Scientist: The starting design is a 77-residue minibinder: GDDAKDAKAKEYAGLNKFWKSKDYKKFEKKAEKKRKKQKKKRKAAGEEDSMDTLPEEDKEEVKEMKRVFMKWLKRNQ
Its target is a bacterial four-helix bundle protein: MKTAVRDYKELIAYQKSYELTILIYRLTETFPKEEIYGLTSQIRRAAVSIPSNIAEGFMRGAKEYAQFLKIALGSAAEVETQLSLSKDLGYCKSEDFITAQALTTEVLRLLASYIKRVNERLNTSKKNK

Predicted starting complex, target first:
């Protein structure tokens, strides 16, 4: 059996953003067909980008991780905005919106925390004045 | 079923409010202090600035956040 292996799937932000992405795909199934190439495709792309960038940054290592986490954070903010639009346009049920909103906020919080922790590690390595 | 989905939805509604609460802000400050202590320990031990400890630190922090949330939820329901 191999020793403990670093795996981005162990990151809670990865797990939560993956769950959020699945939920986004399900809740957008009921969006108007006019939105297939509009809001539906935009929010799905943004959602997929979150766990994708967490995974890519983790695998690339500390030097690049903060950069990819910031991309993921931006995508999570995009999802937050597009969820709010979807609710205000009457496209989604209140229950589904509440769940997706909670997951999105949790992902935003975790990503902000990860960015701070990664930056703290990088700043410790620097010999700056 | 729908009962399990409804329970999750109610918990998530509470979570949406919790993020704005004084309890969450206090948790966040404590978490930051803990990270600074961990950084000092790594520095004193001569350990590298690796990403190896991030997943375990993440799990510990989320576990504590959930504990604080559940206590807050009990008081606010």
């Amino acid at each position: 059996m191999k020793t403990a292996v670093r795996d981005y799937k162990e990151l809670i932000a990865y797990q939560k953003s993956y769950e959020l992405t699945i939920l986004i795909y399900r809740l957008t199934e009921t969006f108007p067909k006019e939105e297939i190439y509009g809001l539906t495709s935009q929010i799905r792309r943004a959602a997929v980008s979150i766990p994708s960038n967490i995974a890519e940054g983790f695998m690339r290592g500390a030097k690049e991780y903060a950069q990819f986490l910031k991309i993921a954070l931006g995508s999570a903010a995009e999802v937050e905005t597009q969820l709010s639009l979807s609710k205000d346009l009457g496209y989604c049920k209140s229950e589904d919106f509440i769940t997706a909103q909670a997951l999105t906020t949790e992902v935003l919080r975790l990503l902000a925390s990860y960015i701070k922790r990664v930056n703290e590690r990088l700043n410790t390595s620097k010999k700056n004045k | 079923g729908d009962d399990a989905k409804d329970a999750k939805a109610k918990e998530y509604a509470g979570l949406n409010k919790f993020w704005k609460s004084k309890d969450y802000k206090k948790f966040e400050k404590k978490a930051e202090k803990k990270r600074k202590k961990q950084k000092k320990k790594r520095k004193a031990a001569g350990e590298e600035d690796s990403m190896d400890t991030l997943p375990e630190e993440d799990k510990e922090e989320v576990k504590e956040m959930k504990r604080v949330f559940m206590k807050w939820l009990k008081r606010n329901q």
How does the binder sit?

Colleague: Every structure and outcome here is predicted by computation, not measured. The binder's first helix lies against target Ala102 and its neighbours, and its second passes target Arg109 and Arg117. A loop and the third helix cover target Leu11, Ile12, Tyr114 and Arg121.

Scientist: Assess whether isoleucine in place of Leu15, with glutamine in place of Glu57, damages binding. Binder Leu15 grazes target Ala102 and Glu106; Glu57 salt-bridges target Arg121.

Colleague: It does; predicted binding suffers badly. No reliable pose emerges, so blaming the lost charge is only a guess.

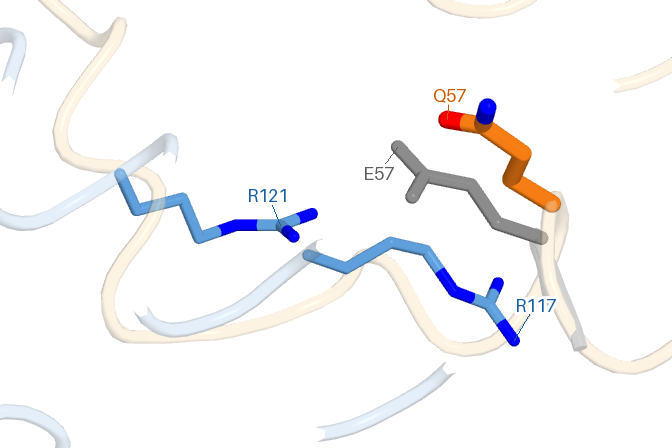
Glutamine (orange) in place of Glu57 (gray), overlaid on the earlier pose beside target Arg117 and Arg121 (blue). Only one of the repeated predictions is pictured each time, with dashes for its possible hydrogen bonds; the text follows the consensus of the predictions, so the two can differ.

Scientist: What should I expect from phenylalanine in place of Arg35 and tyrosine in place of Val62? Arg35 meets the target's like-charged Arg117; Val62 touches target Ile12.

Colleague: They are expected to enhance binding, and this becomes the working design. Phe35 rests on target Arg117 and Glu120, probably easing repulsion. Tyr62 keeps the Ile12 contact and hydrogen-bonds to target Lys16 and Glu106. Either could be responsible.

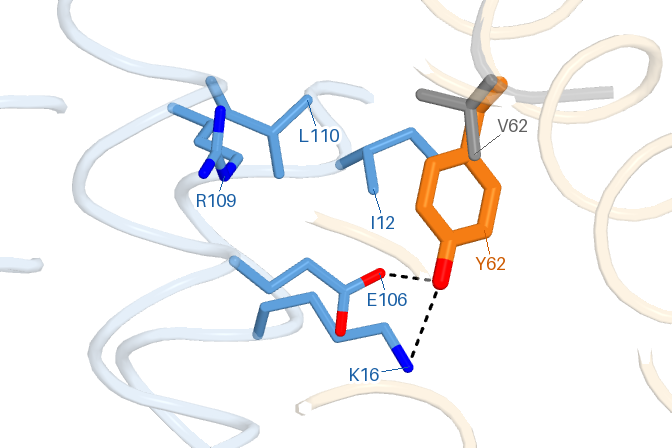
Tyrosine in place of Val62, near target Ile12, Lys16 and Glu106.

Scientist: What do methionine in place of Glu57 and isoleucine in place of Glu61 do to affinity? These glutamates pair with target Arg121 and Arg117.

Colleague: They lower predicted affinity. Both replacements touch the same arginines, but nonpolar contact apparently cannot replace salt bridges.

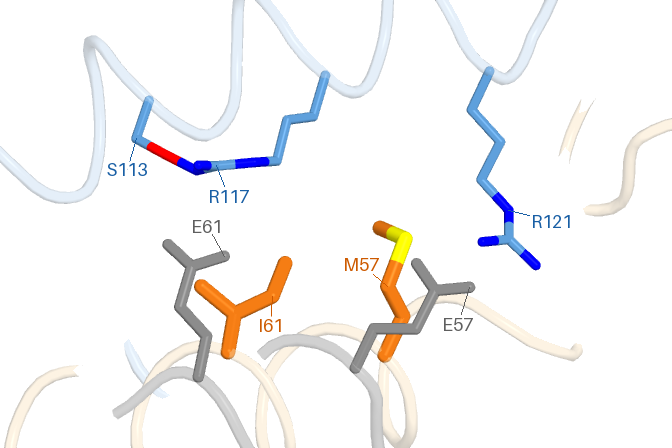
Methionine and isoleucine in place of Glu57 and Glu61, near target Arg117 and Arg121.

Scientist: Is arginine in place of both Tyr24 and Tyr62 a gain or a loss? Tyr24 touches target Arg109; Tyr62 holds target Ile12, Lys16 and Glu106.

Colleague: A large predicted loss, and the binder shifts. Arg24 faces a like charge and Arg62 lacks the tyrosine's hydrogen bonds; both plausibly hurt.

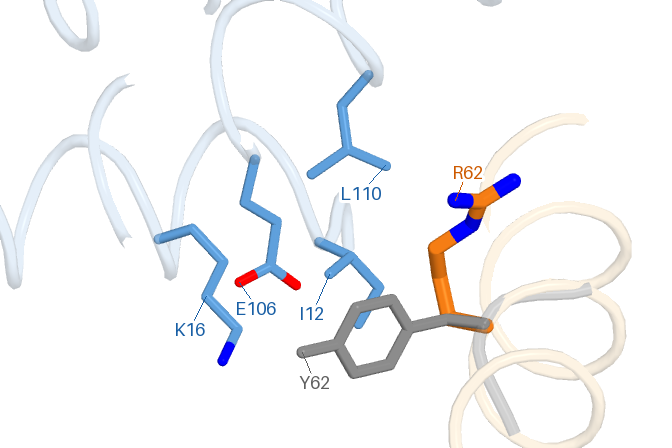
Arginine in place of Tyr62, near target Ile12, Lys16 and Glu106.

Scientist: Tag this variant better, worse or tie: valine in place of Asn16, and isoleucine in place of Pro55 and Asp58. Asn16 hydrogen-bonds to target Ile98 and Gln101, Asp58 to target Ile12 and Tyr114; Pro55 touches target Leu11 and Phe58.

Colleague: Worse, as modelled. Ile55 keeps proline's partners, while Val16 and Ile58 retain some packing but lose the hydrogen bonds, perhaps without enough compensation.

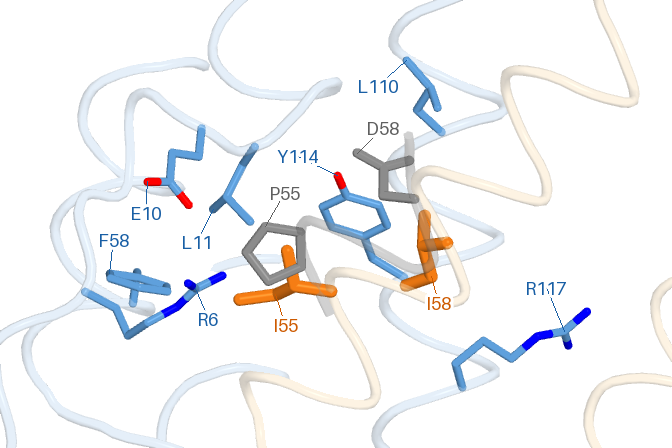
Isoleucine in place of Pro55 and Asp58, near target Leu11, Phe58 and Tyr114.

Scientist: Assess whether lysine in place of Glu57, with glutamine in place of Tyr62, damages binding. The originals hold target Arg121 and the Ile12, Lys16 and Glu106 patch.

Colleague: It does; predicted binding suffers. Lys57 finds no lasting partner and Gln62 keeps only the Glu106 bond, suggesting two weakened anchors.

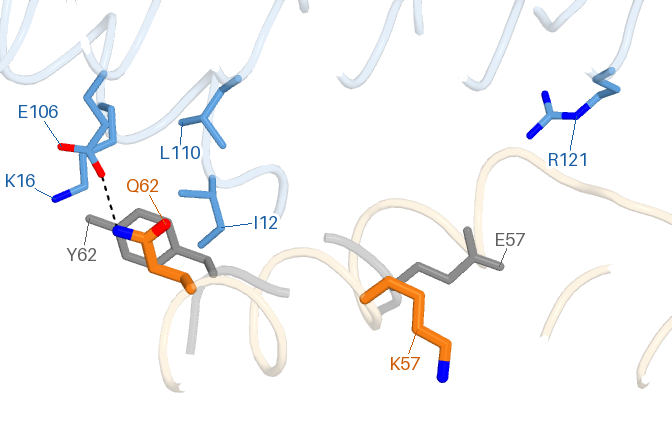
Lysine and glutamine in place of Glu57 and Tyr62, near target Arg121 and Glu106.

Scientist: What is the expected effect of glutamate in place of Thr53 and valine in place of Met65? Thr53 hydrogen-bonds to target Arg121; Met65 grazes target Glu106.

Colleague: They are expected to diminish binding. Neither makes a lasting contact, so an acid near Arg121 probably needs suitable geometry too.

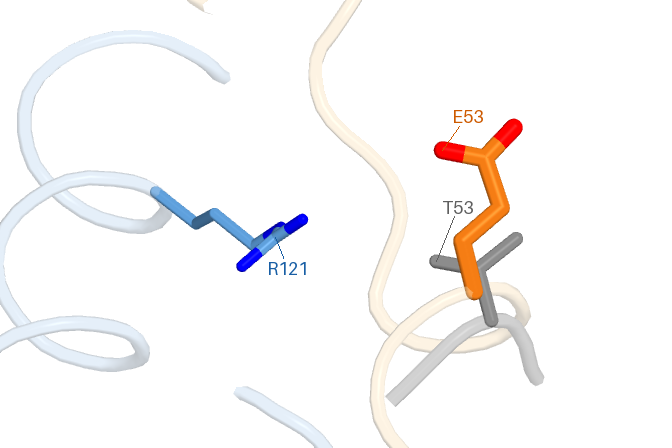
Glutamate in place of Thr53, near target Arg121.

Scientist: What do valine in place of Ala9 and leucine in place of Asn16 do to affinity? Ala9 brushes target Ile98 and Thr99; Asn16 bonds to target Ile98 and Gln101.

Colleague: They raise predicted affinity, and both join the working design. Val9 lies against target Glu95 and Ile98, Leu16 against target Gln101 and Ala102. Added nonpolar contact seems to outweigh the lost hydrogen bonds.

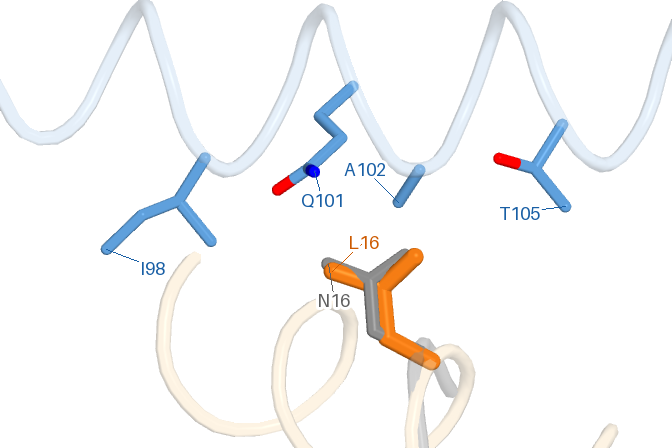
Leucine in place of Asn16, near target Gln101 and Ala102.

Scientist: Is isoleucine in place of Val9, with leucine in place of Met65, a gain or a loss? Val9 touches target Glu95 and Ile98; Met65 skims target Glu106.

Colleague: Seemingly a loss, by prediction. Ile9 keeps only Glu95 and Leu65 has no stable partner, small changes that leave the cause unclear.

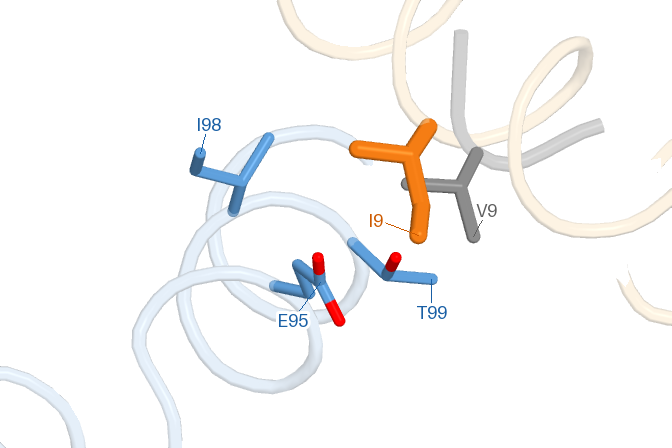
Isoleucine in place of Val9, near target Glu95 and Ile98.

Scientist: Better, worse or tie for isoleucine in place of both Leu16 and Tyr62? Leu16 covers target Gln101 and Ala102; Tyr62 bonds to target Lys16 and Glu106.

Colleague: Far worse, as computed. Ile16 keeps leucine's partners. Ile62 touches target Ile12 and Leu110, but its side chain cannot hydrogen-bond, which may be the larger cost.

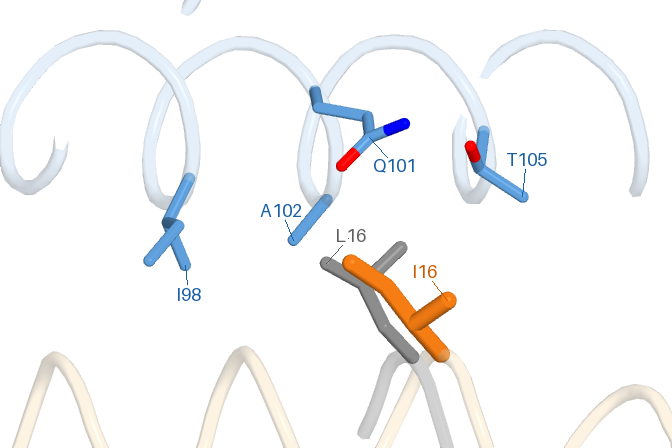
Isoleucine in place of Leu16, near target Gln101 and Ala102.

Scientist: Assess whether glutamate in place of Val9, methionine in place of Leu16 and histidine in place of Lys59 damage binding. The first two touch target Glu95, Ile98, Gln101 and Ala102; Lys59 salt-bridges target Glu10.

Colleague: They do; predicted binding suffers greatly. Met16 adds target Thr105, but His59 loses the bridge and Glu9 hardly makes contact, possibly repelled by target Glu95.

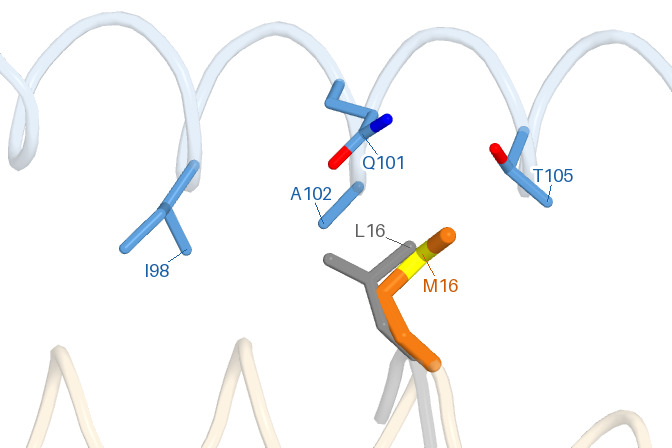
Methionine in place of Leu16, near target Gln101, Ala102 and Thr105.

Scientist: What should I expect from asparagine in place of Val9 and glutamate in place of Trp19? Val9 meets target Glu95 and Ile98; Trp19 spans target Ala102, Thr105, Glu106 and Arg109.

Colleague: Diminished binding is expected. Asn9 hydrogen-bonds to target Thr99 and the new glutamate salt-bridges target Arg109, apparently too little to repay the lost packing.

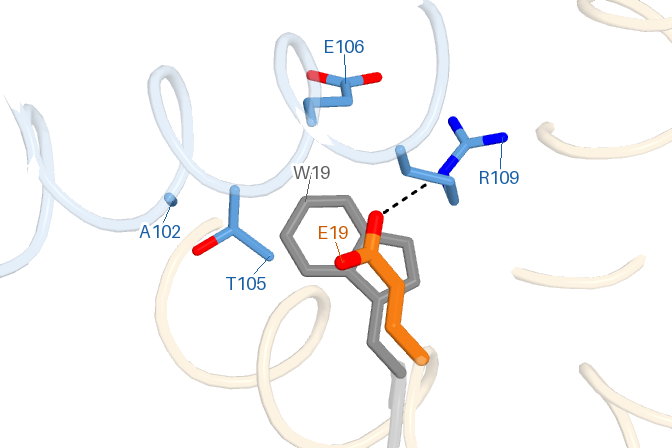
Glutamate in place of Trp19, near target Thr105 and Arg109.

Scientist: What do serine in place of Leu16 and arginine in place of Phe35 do to affinity? Leu16 touches target Gln101 and Ala102, Phe35 target Arg117 and Glu120.

Colleague: They lower modelled affinity. Ser16 seems too small to maintain contact, while Arg35 bonds to target Ser113 but returns positive charge beside Arg117.

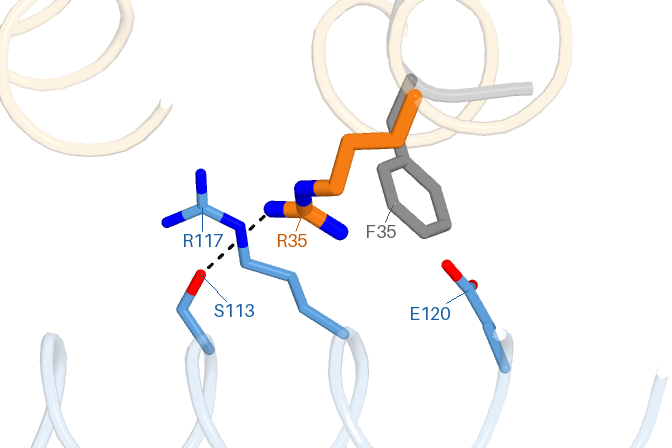
Arginine in place of Phe35, near target Ser113 and Arg117.

Scientist: Is serine in place of Phe35, with arginine in place of Lys39, a gain or a loss? Phe35 rests on target Arg117 and Glu120; Lys39 salt-bridges the latter.

Colleague: Seemingly neither; a predicted wash, so the working design stands. Arg39 keeps the bridge and Ser35 only brushes Arg117. Avoiding arginine at 35 may matter more than having a ring.

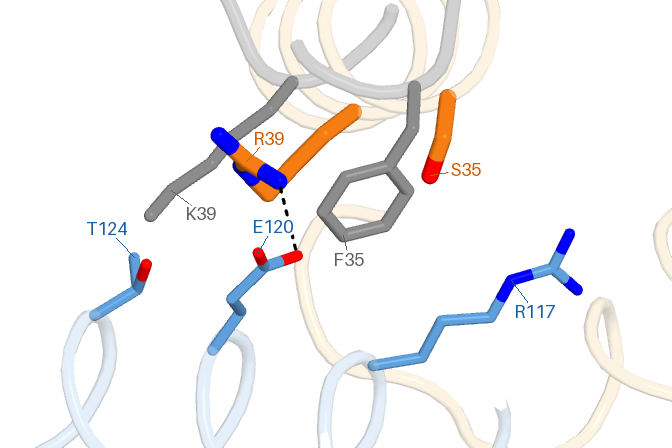
Serine and arginine in place of Phe35 and Lys39, near target Arg117 and Glu120.

Scientist: Tag this variant: glutamine in place of Val9, asparagine in place of Tyr12 and arginine in place of Lys59. Val9 meets target Glu95 and Ile98, and Lys59 target Glu10. Tyr12 bonds to target Glu19 and covers target Thr99, Ala102 and Leu103.

Colleague: Far worse, by prediction, and the binder moves. Arg59 preserves the salt bridge, but Gln9 keeps only Glu95 and Asn12 only Ala102, suggesting a loosened first helix.

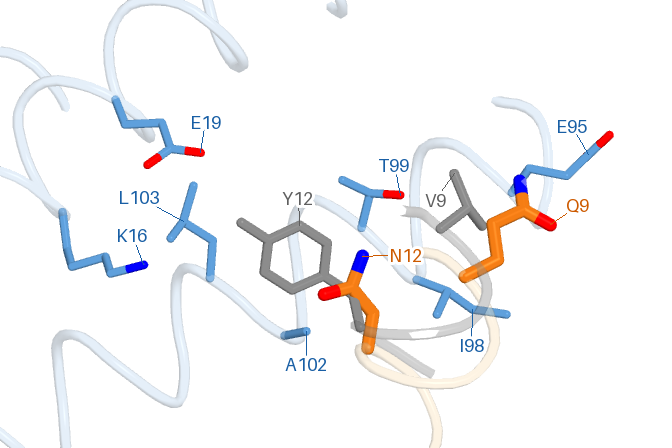
Glutamine and asparagine in place of Val9 and Tyr12, near target Glu19, Glu95 and Ala102.

Scientist: Assess whether phenylalanine in place of Val9, with leucine in place of Asp52, damages binding. Val9 touches target Glu95 and Ile98; Asp52 skims target Thr3 and Arg6.

Colleague: It doesn't; predicted binding is stable, though neither mutation is kept. Phe9 has valine's partners and Leu52 merely grazes target Arg117 and Val118, apparently adding little.

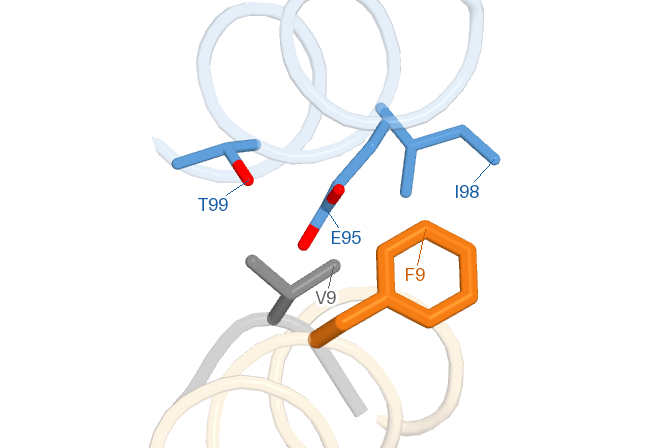
Phenylalanine in place of Val9, near target Glu95 and Ile98.

Scientist: What is the expected effect of threonine in place of Ser50, isoleucine in place of Met51 and leucine in place of Asp58? Ser50's backbone bonds to target Arg121, Met51 covers target Ala62, Tyr65 and Val118, and Asp58 bonds to target Ile12 and Tyr114.

Colleague: They are expected to enhance binding, and all join the working design. Thr50 and Ile51 preserve those loop contacts; Leu58 gives up the hydrogen bonds but still leans on Tyr114. Binder Asp49 gains a salt bridge to Arg121, and binder Leu54 gains target Tyr114 and Arg117. The region may settle more snugly, though no single mutation can be credited.

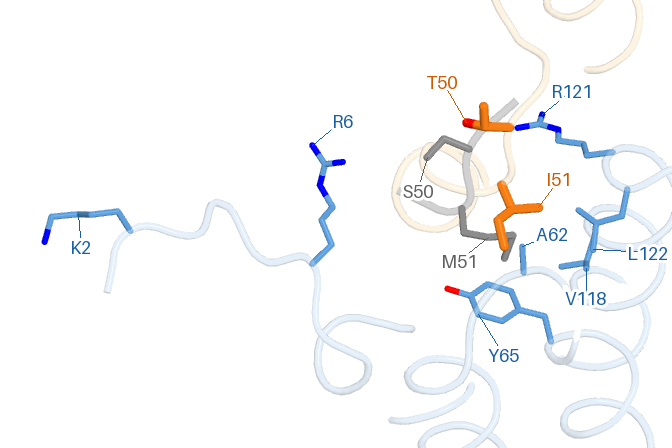
Threonine and isoleucine in place of Ser50 and Met51, near target Tyr65, Val118 and Arg121.

Scientist: Which design is best overall?

Colleague: That one, predicted to bind far better than the start: GDDAKDAKVKEYAGLLKFWKSKDYKKFEKKAEKKFKKQKKKRKAAGEEDTIDTLPEELKEEYKEMKRVFMKWLKRNQ

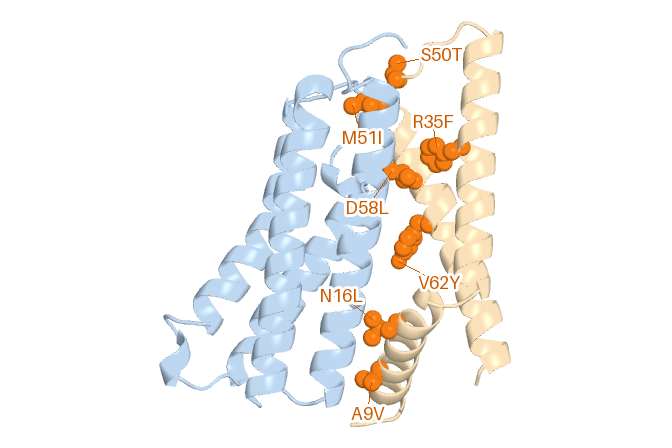
The final complex, with the target pale blue, the binder pale orange and changed side chains as orange spheres.

Scientist: What does this target want from a binder?

Colleague: The mutations come in groups, so individual preferences are inferences. On the binder's first helix, the predictions favor Val9, Tyr12, Leu16 and Trp19, a nonpolar and aromatic face running from target Glu95 to Arg109. They favor Tyr62, whose ring packs while its hydroxyl reaches target Lys16 and Glu106, and hydrophobic Ile51, Leu54 and Leu58 around target Tyr114 and Val118. Target Arg121 suits well-placed acids and hydrogen-bond partners: Asp49, Thr53 and Glu57.

They disfavor removing the binder's aromatics at 12, 19 or 62, losing its acid at 57, and setting like charges beside target Glu95, Arg109 or Arg117.